Designing a minibinder against a Treponema denticola NlpC/P60 protein

The target was an NlpC/P60 domain-containing protein from Treponema denticola, and the sequence used may represent just one domain of it.

Target sequence: MNIQDLFKSIGDGGCLYLCYYYCACGFDFSYDKIIGAYEALLDYGNIKTNGYVLNGEAVIKQLGSNKKIIKGIPKEGEYIACYVYKDYTHFVVKNAATDKIIFNSMANSVCVIKGTEDKTRARYLE

The site was mostly helical. It brought together the target's N-terminal stretch, from M1 to I10, a helical surface running from Y31 to D43, and the loop residue T49. Hydrophobic side chains such as I35, Y38 and L42 lay among the acidic D32, E39 and D43.

The starting binder was 66 residues long: NESEREKEAIRKVFIYFADAKRYKRNGDEEKALESLEKMKEELAKIKDEEIARIFVKRLERYLKSN

Co-folded model of the target and the binder:
């Protein structure tokens, strides 16, 4: 079972949590860290049982990062992009300079395939 | 199917473990213990040994502290 399958077991809302994990921890996808941080966030009501993030600052802190969440798209580097299709949303990590998706927890996301990026909901860590 | 049942078990492990901690914080020892037993039942259904071991380790740590 890979990490995307683990977060499908939590529900379709886990994509933003995984994007924060990617931005805060990089390619260090440790099951122990992902499970432990998610568990703590559930305990204090900062994430829902379906993976929906209620408090992004709490997620970043729980992952051990001193970075802040900044609204917008940076000139370069990583940012979290929101794609929208009808009532559905999906979050991915993109390279700001190249506009390429560099991390996507759901490769067949209808939001990415058929939807459009809502740039007003973009955010990054600094 | 088998994959979907395992995913459901993992989701329930998270839920019951969180419930147990909440009941413990609220002083409801009986419901806290009941929730831990439900968590253990679902944990036994997880076939991915790496994931199961992590939950076991986290449960053991919790029990030592509480």
């Amino acid at each position: 079972m890979n990490i995307q399958d683990l977060f499908k077991s939590i529900g379709d809302g886990g994509c933003l949590y995984l994007c924060y994990y990617y931005c805060a921890c990089g390619f260090d996808f440790s099951y122990d860290k992902i499970i432990g941080a998610y568990e703590a966030l559930l305990d204090y009501g900062n994430i829902k049982t379906n993976g929906y993030v209620l408090n992004g600052e709490a997620v970043i802190k729980q992952l051990g990062s001193n970075k802040k969440i900044i609204k917008g798209i940076p000139k370069e580097g990583e940012y979290i992009a929101c794609y929208v299709y009808k009532d559905y949303t999906h979050f991915v990590v993109k390279n700001a300079a190249t506009d390429k998706i560099i991390f996507n927890s759901m490769a067949n996301s209808v939001c990415v395939i058929k939807g459009t990026e809502d740039k007003t909901r973009a955010r990054y860590l600094e | 199917n088998e994959s979907e049942r395992e995913k459901e078990a993992i989701r329930k492990v998270f839920i019951y473990f969180a419930d147990a901690k909440r009941y413990k914080r609220n002083g409801d020892e009986e419901k806290a213990l009941e929730s831990l037993e439900k968590m253990k039942e679902e944990l036994a259904k997880i076939k991915d040994e790496e994931i199961a071991r992590i939950f076991v380790k986290r449960l053991e740590r919790y029990l030592k502290s509480n």

It met the target through its first and third helices and a loop residue, D48. All structures and changes in binding described here came from computation rather than measurement. Each variant was made from the current lead and compared with it, beginning with this design.

The first edit was A18L, in helix 1, where the alanine only grazed target L42 and D43. Predicted affinity stayed about the same, and the edit was not kept. Leucine rested against both residues, but binder K21 lost its salt bridge to target D43 while binder R25 gained one, so gains and losses may have cancelled.

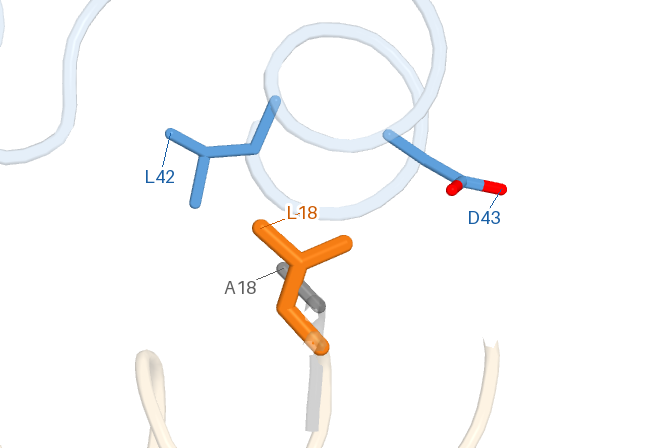
A18L beside target L42 and D43, with the old side chain in gray, the new one in orange and target residues in blue. Each close-up shows one of several predicted models, with close polar atoms joined by dashes; the discussion ignores those that don't recur across predictions.

In helix 3, K57Y replaced a lysine that formed a salt bridge with target D32. Predicted affinity decreased. The variant could not be placed reliably on the target, so its contacts are unknown, though losing a positive charge beside an aspartate is a plausible cause.

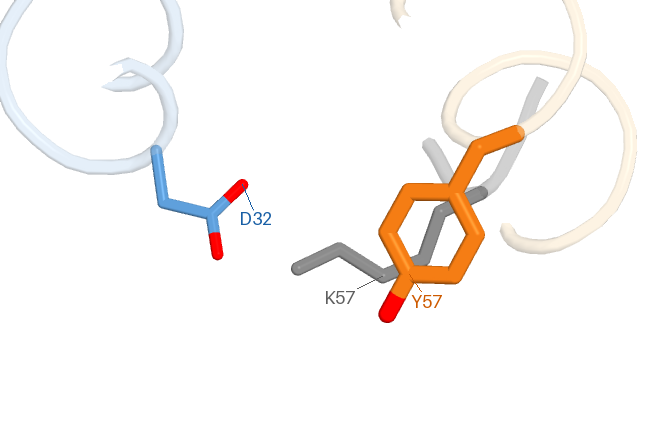
K57Y shown with target D32.

Next door, R58E changed an arginine that lay against target G36 and E39 and paired with the charge of E39. This lowered predicted affinity, and no dependable bound structure emerged. A glutamate here would be shorter and would probably be repelled by the acidic surface.

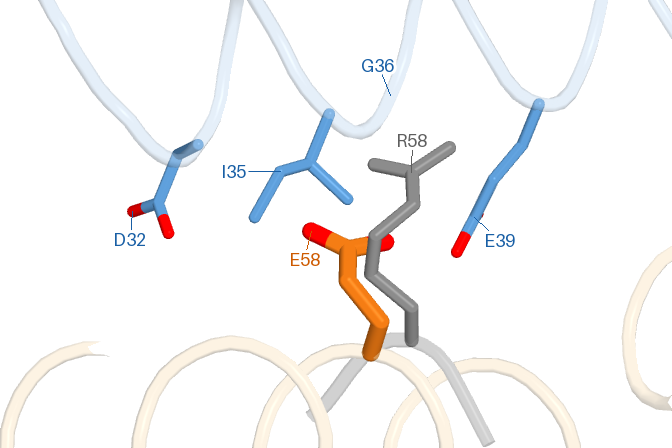
R58E with target D32, I35, G36 and E39.

R58Q exchanged the same arginine, with its contacts to target G36 and E39, for neutral glutamine. Predicted affinity again decreased, and the binder's placement was uncertain. Repulsion could not explain this result, which suggests that the arginine's charge or bulk had been contributing.

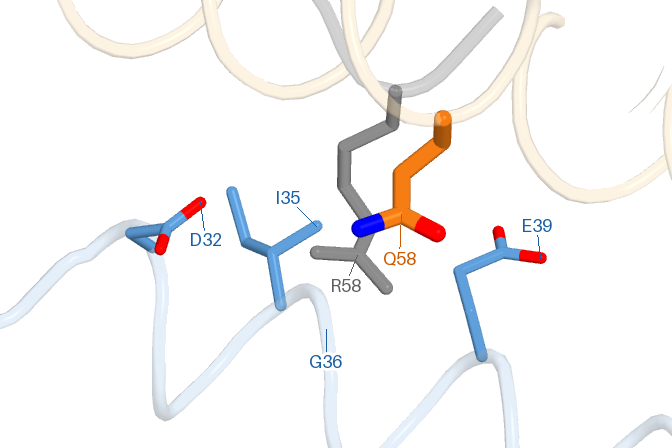
R58Q near target D32, I35, G36 and E39.

Near the start of helix 1, K7V replaced a lysine touching target D5 and S9. The result was a large increase in predicted affinity, and this variant became the current lead. Valine kept those contacts, reached target K8, and formed a hydrogen bond from its backbone to target S9. A compact side chain may let the helix settle closer, and removing a positive charge near target K8 may also have helped.

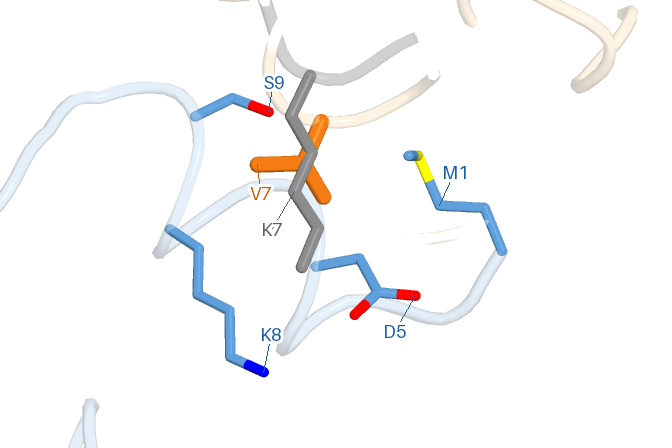
K7V with target M1, D5, K8 and S9.

With V7 carried forward, F14L altered the middle of helix 1, where the phenylalanine contacted target I35, Y38, E39 and L42. Predicted affinity went down. Of those partners, leucine retained only Y38, and it probably could not span the patch as the broad ring had.

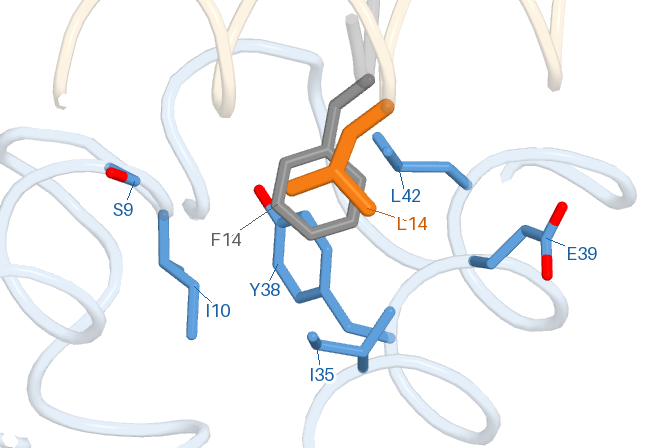
F14L among target I35, Y38, E39 and L42.

I10S put serine in place of a helix 1 isoleucine that leaned on target M1 and S9. A decrease in predicted affinity followed. Serine hardly reached either residue, and a new hydrogen bond from binder S3 to target D5 apparently did not make up for the missing nonpolar contact.

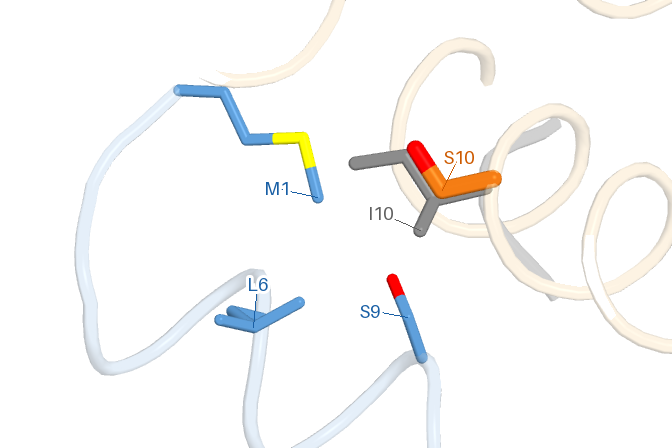
I10S beside target M1, L6 and S9.

In helix 3, E50V replaced a glutamate resting against target Y31. Predicted affinity was essentially unchanged, so the current lead kept its glutamate. Valine touched the same tyrosine, suggesting that this contact did not depend on charge.

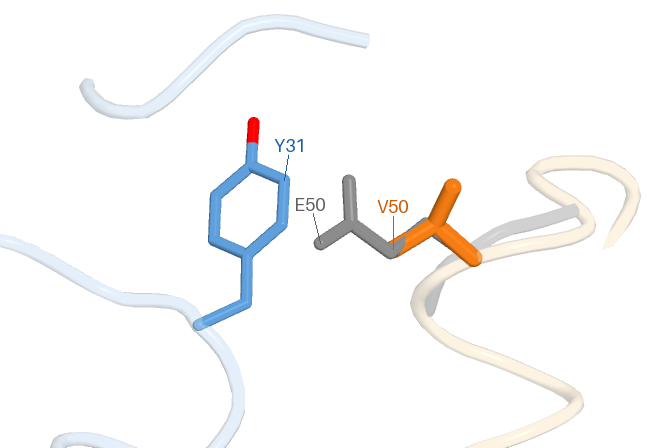
E50V next to target Y31.

R58Y put an aromatic ring where the arginine covered target G36 and formed its salt bridge with target E39. Predicted affinity held about level, and arginine stayed. Tyrosine kept only the G36 contact, while binder I51 gained contact with target I35 and the salt bridge to target D43 passed from binder K21 to R25. Taken with the glutamate and glutamine results, this suggests that a large side chain can serve without a positive charge. Those variants lacked V7, however, so the comparison is imperfect.

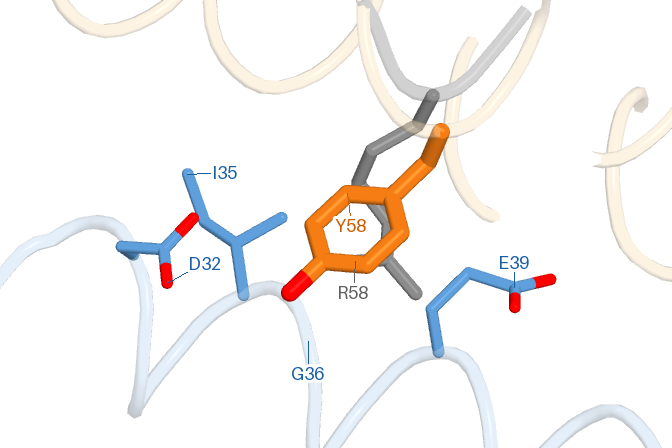
R58Y alongside target D32, I35, G36 and E39.

I10V trimmed a carbon from the binder isoleucine that contacted target M1 and S9. Predicted affinity increased, making K7V/I10V the current lead. Unlike serine, valine preserved both contacts. Binder D48 also regained a hydrogen bond to the backbone of target M1, which had been lost with K7V, and binder A18 came against target L42. A smaller but still hydrophobic residue may have allowed a snugger fit.

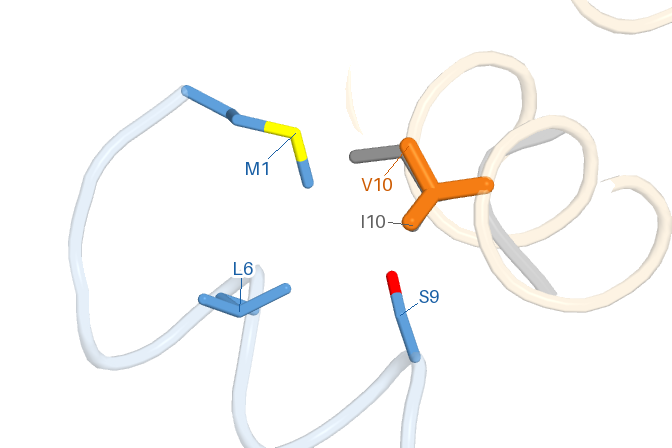
I10V with target M1, L6 and S9.

F14V shortened the binder phenylalanine, which now lay against target I35, Y38 and L42. Predicted affinity decreased sharply. Valine touched target I35, Y38 and E39 but missed L42, and helix 3 lost contacts with target Y31, I35 and G36. Removing the ring seems to have disturbed how both helices sat.

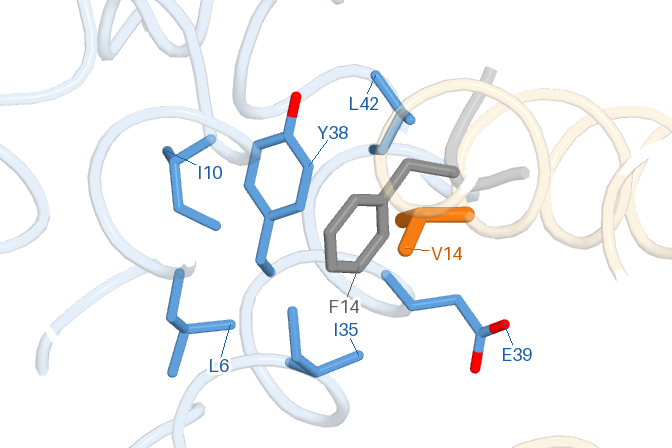
F14V amid target I35, Y38, E39 and L42.

R11F replaced a helix 1 arginine that ran alongside target S9. There was a large decrease in predicted affinity. Phenylalanine contacted target I10 and T49 instead, and the backbone hydrogen bond from binder V7 to target S9 disappeared. Accommodating the rigid ring may have shifted that end of the helix.

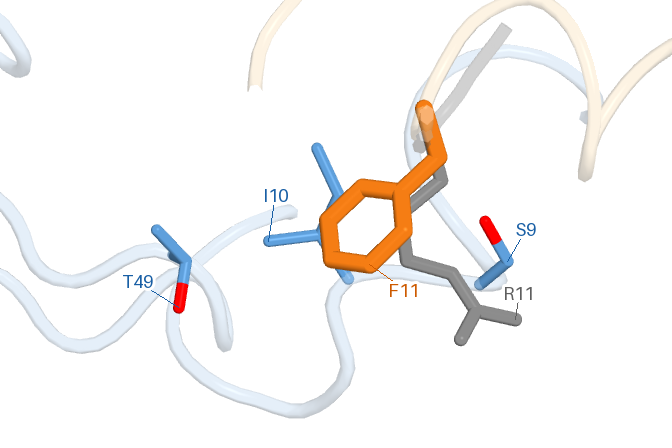
R11F with target S9, I10 and T49.

E6D shortened a glutamate early in helix 1 that touched target M1. Predicted affinity fell. Aspartate only brushed target M1 and S9, and binder V7 lost its packing against S9. Since the charge was the same, reach was the likely difference.

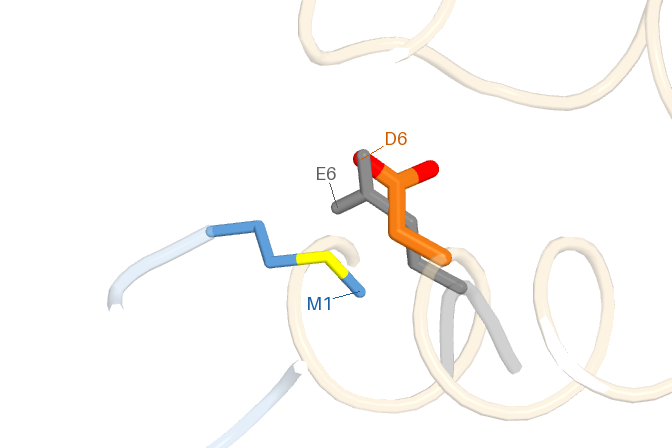
E6D beside target M1.

Farther along helix 1, F17L changed a phenylalanine lying against target E39. The variant showed a decrease in predicted affinity. Leucine still touched E39 and nothing changed elsewhere, so the contacts do not explain the result.

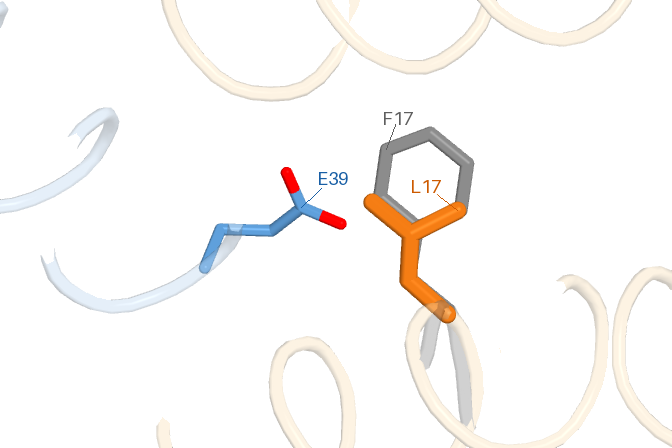
F17L next to target E39.

F14Y added a hydroxyl to the binder ring that sat against target I35, Y38 and L42. Predicted affinity dropped steeply. Tyrosine kept I35 and Y38 but traded L42 for target S9 and I10. Binder V7 lost its backbone hydrogen bond, and binder E6 and I51 both lost contact with target M1. The longer, more polar side chain probably could not fit without displacing its surroundings.

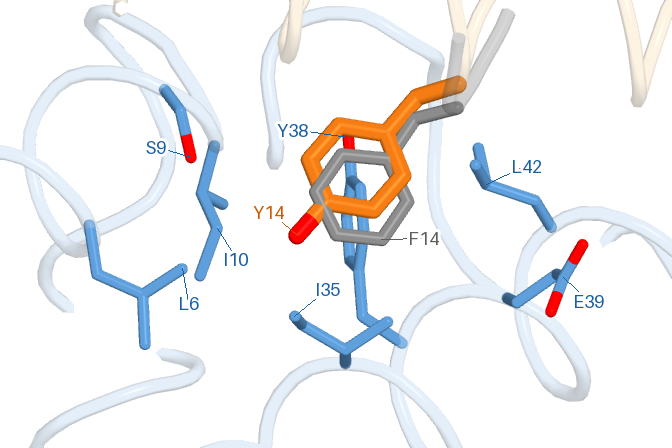
F14Y among target S9, I10, I35, Y38 and L42.

V10E introduced a charge where the binder's valine met target M1 and S9. This greatly decreased predicted affinity, and the bound arrangement was too uncertain to read. Together with the serine result, it suggests that this position needs a nonpolar group, since a carboxylate is costly to shield from water.

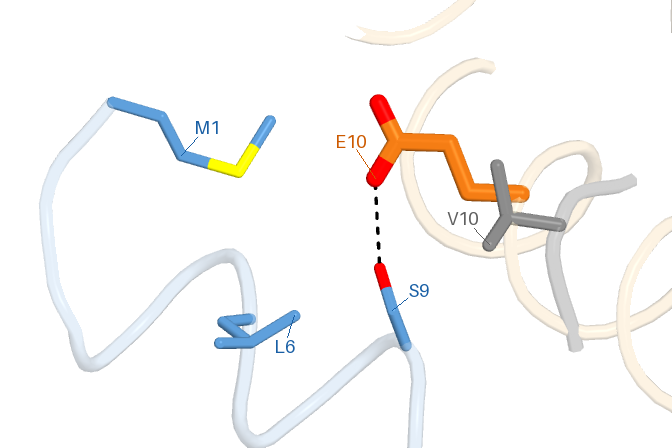
V10E near target M1, L6 and S9.

A18H replaced the helix 1 alanine, which by now rested on target L42. Predicted affinity increased, and the edit joined the current lead. Histidine touched both L42 and target T49. Meanwhile, binder F14 exchanged its contact with target L42 for one with E39, and binder R25 lost its hydrogen bond to the backbone of target D43. Reaching the T49 loop, which leucine had not done, may explain the gain, although leucine was tried before either valine was present.

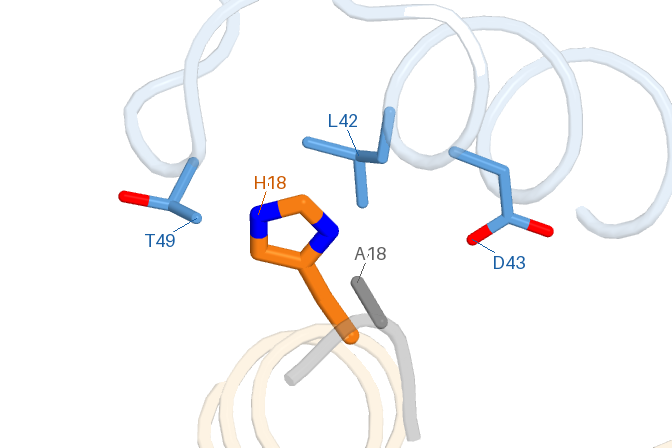
A18H with target L42, D43 and T49.

In helix 3, F55W enlarged a phenylalanine that contacted target I35. Predicted affinity decreased by a wide margin. Tryptophan kept I35 and both touched and hydrogen-bonded to target Y31. In helix 1, however, binder V7 lost its backbone hydrogen bond, F14 lost target L6, and I15 lost target T49. The larger ring seems to have gained local contacts at the expense of the other helix.

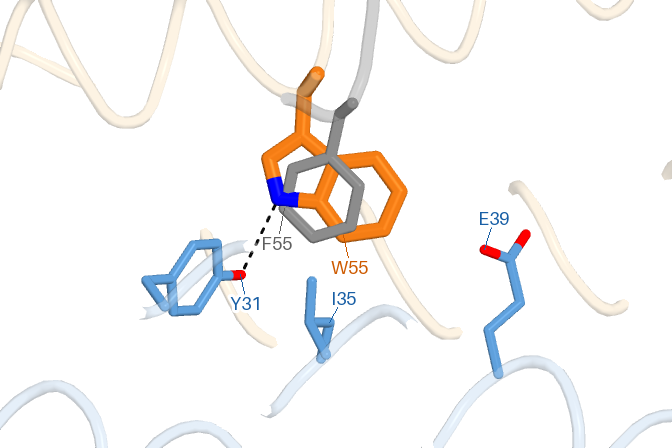
F55W beside target Y31, I35 and E39.

The best design overall was K7V/I10V/A18H, with a confidently modelled interface and a predicted affinity far above that of the starting binder.

Final sequence: NESEREVEAVRKVFIYFHDAKRYKRNGDEEKALESLEKMKEELAKIKDEEIARIFVKRLERYLKSN

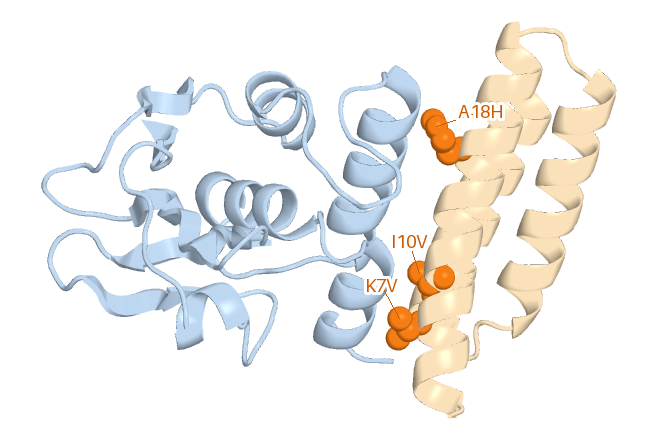
The whole final complex, with the target in pale blue, the binder in pale orange and the side chains changed by K7V/I10V/A18H as orange spheres.

For this target, the predictions favor a closely fitted helix 1. Against the target's N-terminal stretch, they favor compact hydrophobic residues at binder positions 7 and 10, with valine the best tried at each, flanked by the long side chains of E6 and R11. In the middle of the helix, they favor phenylalanine at 14 against target I35 and Y38, phenylalanine at 17 against target E39, and histidine at 18 spanning target L42 and T49.

On helix 3, they favor phenylalanine over tryptophan at 55 and a large residue, arginine or tyrosine, at 58 over target G36. Lysine was preferred to tyrosine at 57, although its salt bridge was absent from the final model, and position 50 accepted either glutamate or valine.

The predictions argue against polar or acidic residues at binder position 10, glutamate or glutamine at 58, and smaller side chains at 6, 14 and 17. They also argue against new or enlarged rings at 11, 14 and 55. Each of those made fresh local contacts, yet lost the backbone hydrogen bond from binder V7 to target S9 and sharply decreased predicted affinity.